Engineer: The target is a gammaproteobacterial 8-oxo-dGTP diphosphatase: MISVSAAIILDGRKVLLAQRPMHKHQGGKWEFPGGKVENGETPEEALIRECKEEIGIVAISPTLFDSILFDYPEKQVSLQFYLVKKFDGQPKGIEGQKVDWFNIEALGSLSFPEANLKVVESLMRLEL

The starting minibinder is: NEEDFDLEEFIDMFPDLGDLRFLFKLISDDPEYRQSFSEFLKNLYFEVKEENPNASEEELVEILEPLVEEVVDDFMVMLPFYLKRKEEERRANQ

Analyst: All structures and effects on binding discussed here come from computation, not from measurement.

Engineer: The first candidate is F40H, in the binder's third helix. How does it fare?

Analyst: It ranks about the same, so the template stays. F40 rests against the target's H23, K24 and H25 loop, whereas histidine hydrogen-bonds to the backbone of H23. The polar contact may roughly offset the lost packing.

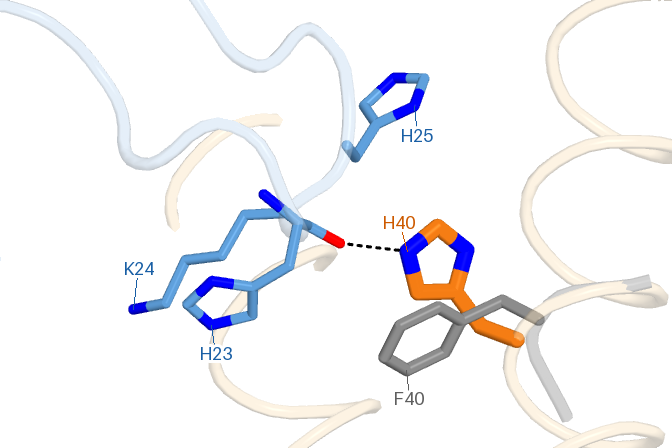
F40H beside target H23, K24 and H25, with the old binder laid onto the new pose, the old side chain gray, the new one orange and target residues blue. Throughout, dashed lines are the polar contacts of just the one model drawn; the text follows the consensus of the predictions, so the two can differ.

Engineer: What about F37M, in the same helix?

Analyst: That is a better predicted binder and becomes the template. Both side chains pack on target H25, which also gains a contact with binder F75 and loses one with binder Y33. Flexible methionine may let this cluster settle more comfortably around the histidine.

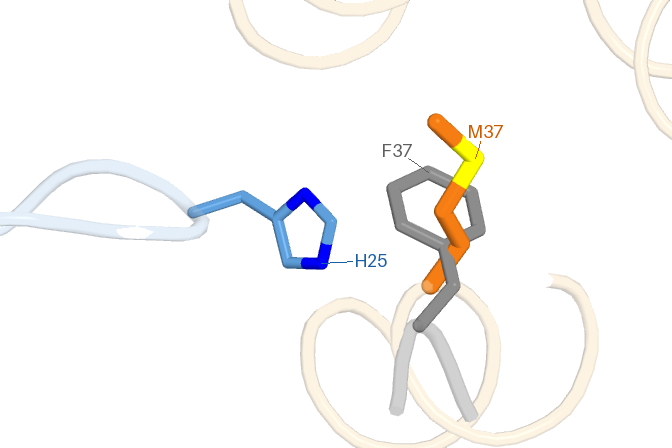
F37M with target H25.

Engineer: And L26R, in the second helix?

Analyst: It ranks far worse. Leucine lies against target Y72, but with arginine the complex has no reliable predicted arrangement, so new contacts can't be read. Plausibly a long, charged side chain suits that aromatic surface poorly.

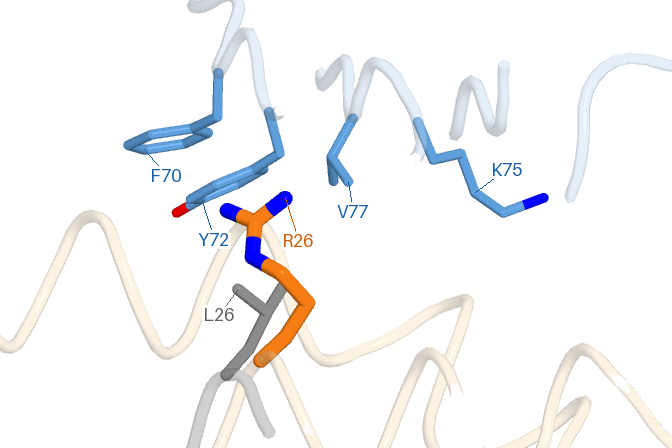
L26R laid onto the earlier design's pose, near target F70, Y72, K75 and V77.

Engineer: What does F81M do in the fourth helix?

Analyst: It makes a far poorer predicted binder. The binder's phenylalanine touches V4, A6, L79 and F81 on the target's strands, plus loop residues A115 and N116. Methionine loses V4 and A6 while keeping the rest, which suggests that the broad ring fills this hydrophobic site more fully.

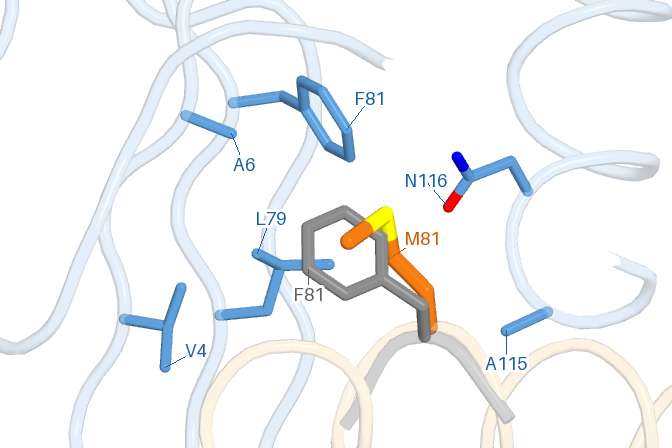
F81M among target V4, A6, L79, F81, A115 and N116.

Engineer: How about the neighboring mutation, Y82H?

Analyst: This one ranks better, so the template now carries F37M/Y82H. Tyrosine only grazes target A115, and histidine only grazes target E114. Such faint contacts don't explain the gain.

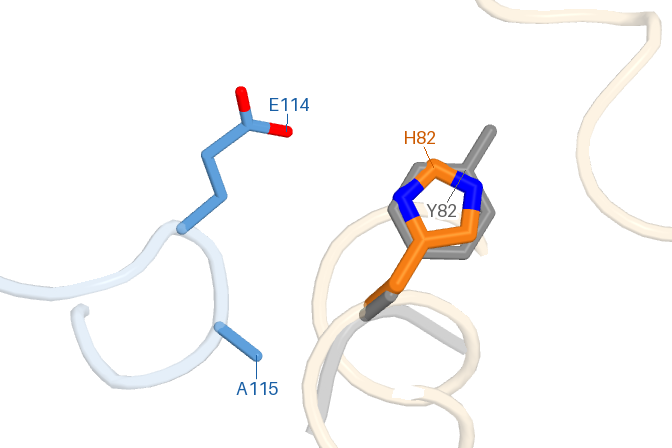
Y82H near target E114 and A115.

Engineer: What happens with L26R on this template?

Analyst: Again it ranks far worse. Arginine hardly reaches target Y72, where leucine packs, and the binder shifts. Despite new contacts elsewhere, the salt bridge from binder K25 to target E74 goes, as does the hydrogen bond from binder S36 to target H25. Leucine's nonpolar contact appears to help seat the binder.

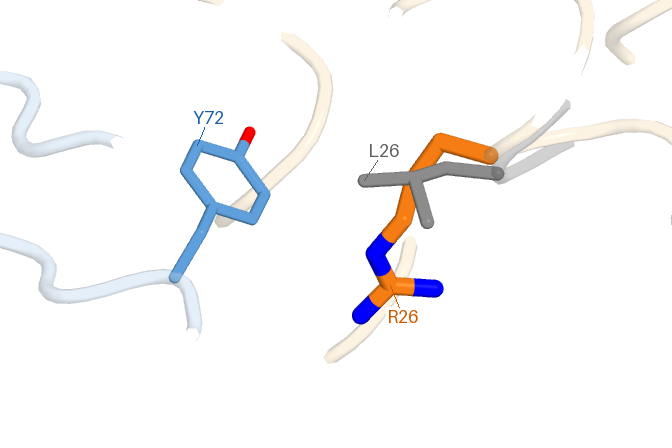
L26R and target Y72, with the old binder laid onto the new pose.

Engineer: Back in the fourth helix, what comes of M76W?

Analyst: A much poorer predicted binder. Methionine touches target I2, while tryptophan reaches V4 and K36 as well. But the binder moves, and target K36 loses its salt bridge with binder D73 and its packing with binder V77. The bulky ring seems to make its contacts at its neighbors' expense.

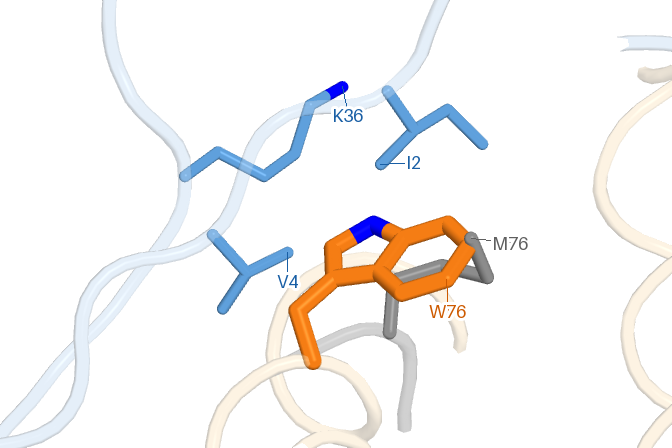
M76W with target I2, V4 and K36, the old binder laid onto the new pose.

Engineer: Where does E88Y land, farther along that helix?

Analyst: It ranks worse. Glutamate lies against target K118; tyrosine spreads over N116, L117, K118 and E121, hydrogen-bonding to the last. Meanwhile binder D74 loses its salt bridge to target K24, and binder L83 leaves target V77. Those losses, or removing a negative charge beside a lysine, may outweigh the wider contact.

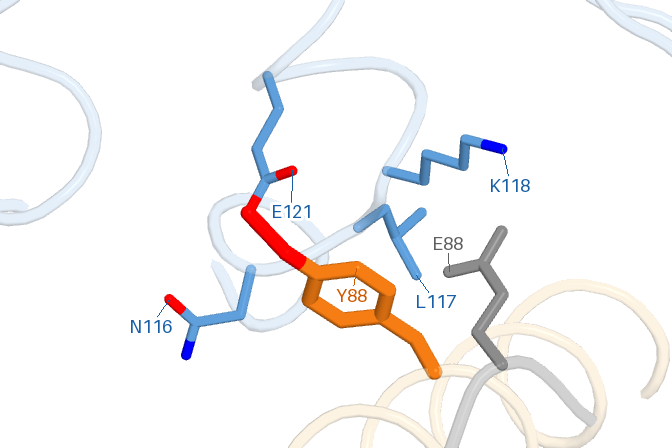
E88Y with target N116, L117, K118 and E121.

Engineer: And E88D at the same position?

Analyst: The ranking is essentially unchanged, and the template keeps glutamate. Aspartate still touches target K118 and adds a hydrogen bond to N116. Taken with the tyrosine result, this suggests that an acid of either length suits the spot.

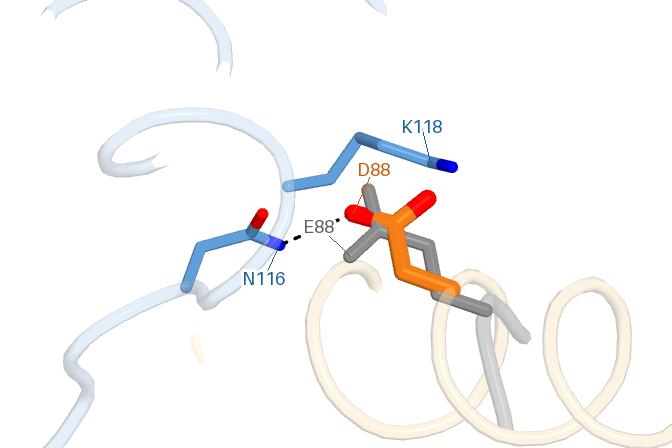
E88D with target N116 and K118.

Engineer: How does F81L compare with the template?

Analyst: It is a far poorer predicted binder. Leucine keeps target L79 and F81 and touches A115 and N116, but, like methionine, it misses V4 and A6. Binder P80 also comes away from V4. Hydrophobicity alone seems insufficient here without the ring's shape and reach.

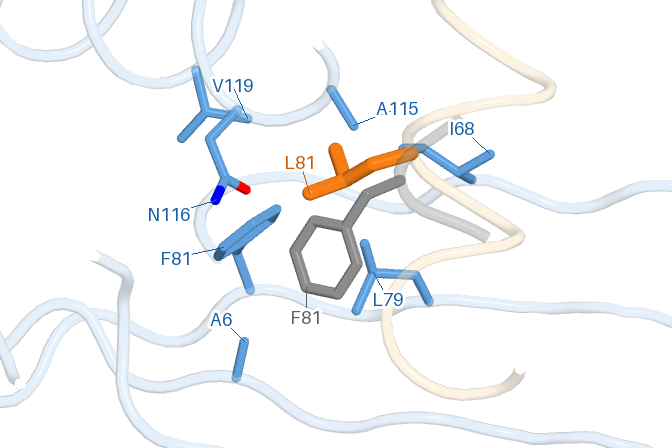
F81L among target A6, I68, L79, F81, A115, N116 and V119.

Engineer: What about F75Y, also in the fourth helix?

Analyst: That candidate ranks worse. Either ring packs on target H25, so the contacts leave the drop unexplained. The added hydroxyl may sit where it lacks a good hydrogen-bonding partner.

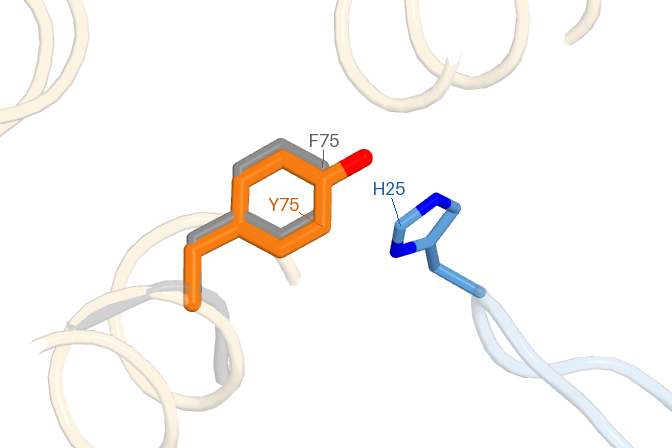
F75Y with target H25.

Engineer: And E70D, earlier in that helix?

Analyst: It yields a better predicted binder and joins F37M/Y82H in the template. Neither acid makes a lasting contact with the target. Elsewhere, binder K84 and E88 gain packing on target L117, while binder D74 loses its salt bridge to target K24. The benefit may be indirect, through a small adjustment of the helix.

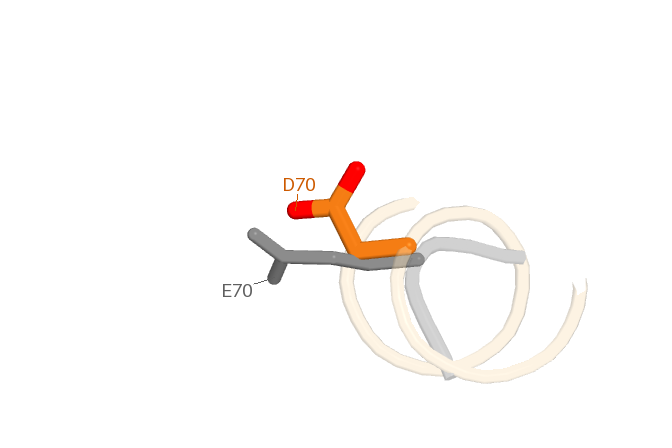
E70D, with no target residue close enough to be drawn.

Engineer: What is the effect of F22D, in the second helix?

Analyst: The design ranks far worse. Phenylalanine nestles among target Y72, E74, K75 and V77. Aspartate gives up that packing and puts a negative charge near E74, so repulsion probably compounds the loss. The binder shifts, and its M37 parts from target H25.

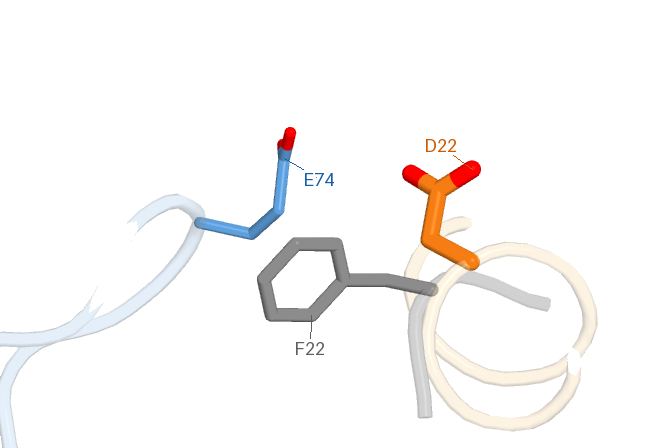
F22D near target E74, with the old binder laid onto the new pose.

Engineer: How does D73Q do in the fourth helix?

Analyst: It is a poorer predicted binder. Aspartate forms a salt bridge with target K36, whereas neutral glutamine offers only a hydrogen bond. With no other contact changing, the charge pairing is the likely difference.

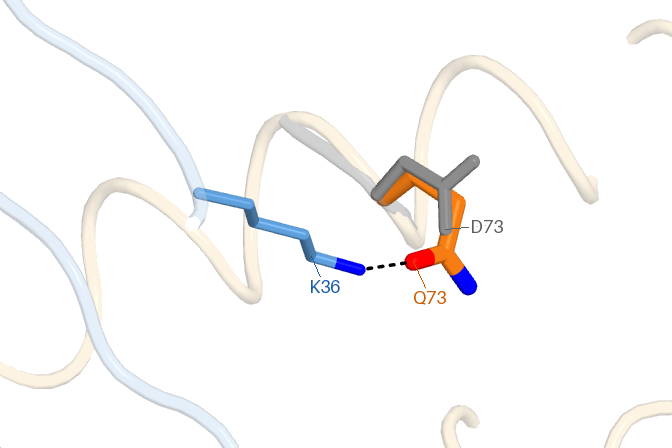
D73Q with target K36.

Engineer: What about R85I, in the same helix?

Analyst: It ranks far worse. Arginine packs on target L117, and isoleucine instead meets A115, K118 and V119. Farther off, binder V77 loses target K36, and binder M78 loses target R20 and H25. The short, branched side chain may seat the helix differently, to the cost of those contacts.

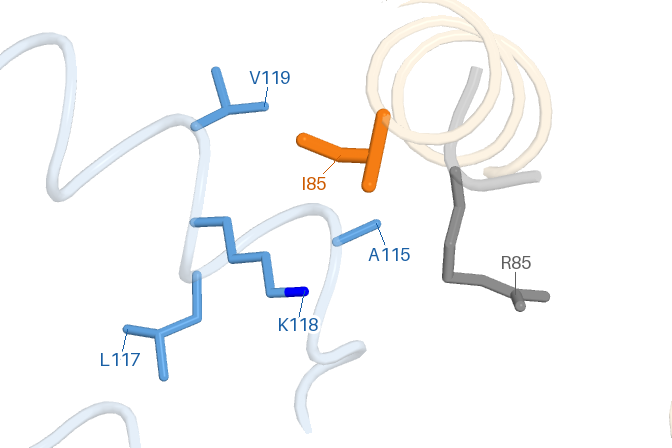
R85I with target A115, L117, K118 and V119.

Engineer: And R85Q?

Analyst: Also a poorer predicted binder, though the drop is smaller. Glutamine touches target A115 in place of L117. Binder K84 loses its salt bridge to target D66, and binder L83 leaves target V77. Both replacements give up L117, so arginine's reach may matter, though they also both remove its charge.

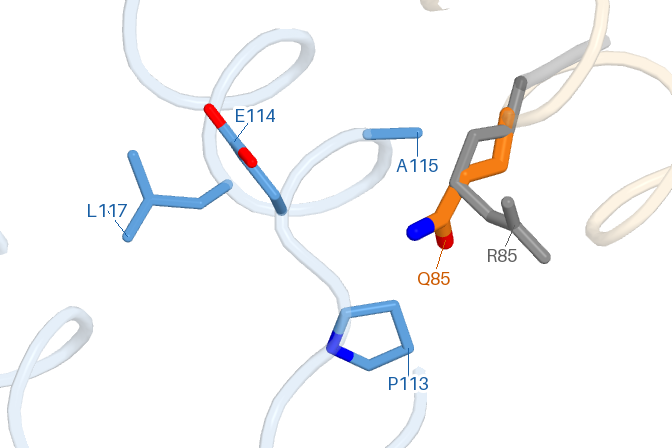
R85Q with target P113, E114, A115 and L117.

Engineer: Which design is best overall?

Analyst: The template carrying F37M/E70D/Y82H, which ranks far better than the start and has a confidently predicted interface.

Its sequence is: NEEDFDLEEFIDMFPDLGDLRFLFKLISDDPEYRQSMSEFLKNLYFEVKEENPNASEEELVEILEPLVEDVVDDFMVMLPFHLKRKEEERRANQ

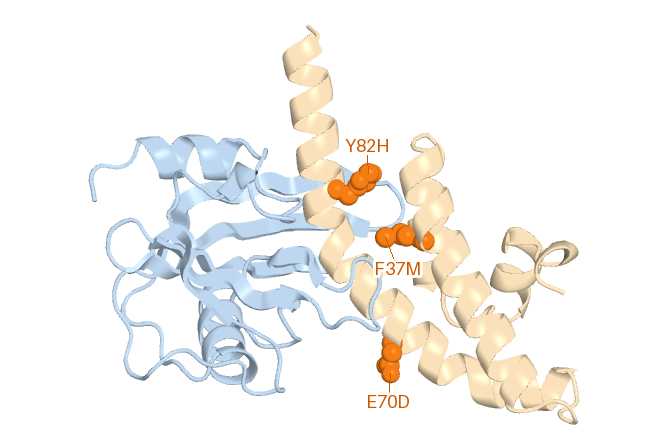
The whole final complex, with the target pale blue, the binder pale orange and side chains that differ from the start as orange spheres.

Engineer: So what does this target want from a binder?

Analyst: The predictions favor well-fitted hydrophobic packing with complementary charges around it. Binder F81 supplies an aromatic ring reaching target V4, A6, L79 and F81, with binder P80 and L83 packing alongside. Binder F22 and L26 give nonpolar cover around target Y72. At target H25, methionine is favored over phenylalanine at binder position 37, and phenylalanine over tyrosine at 75, while 40 accepts histidine.

Among charged residues, the predictions favor binder D73 opposite target K36, an acid at binder 88 near target K118, and the long binder R85 against target L117. Salt bridges from binder D19, K25, D74 and K84 to target K75, E74, R20 and D66, respectively, are also modelled, though no mutation probes them directly. Binder H82 and D70 are favored despite little or no contact.

The changes to avoid are charges at binder 22 or 26, methionine or leucine at 81, neutral replacements at 73 or 85, and bulky rings at 76 or 88, where touching more of the target still gives a poorer predicted binder.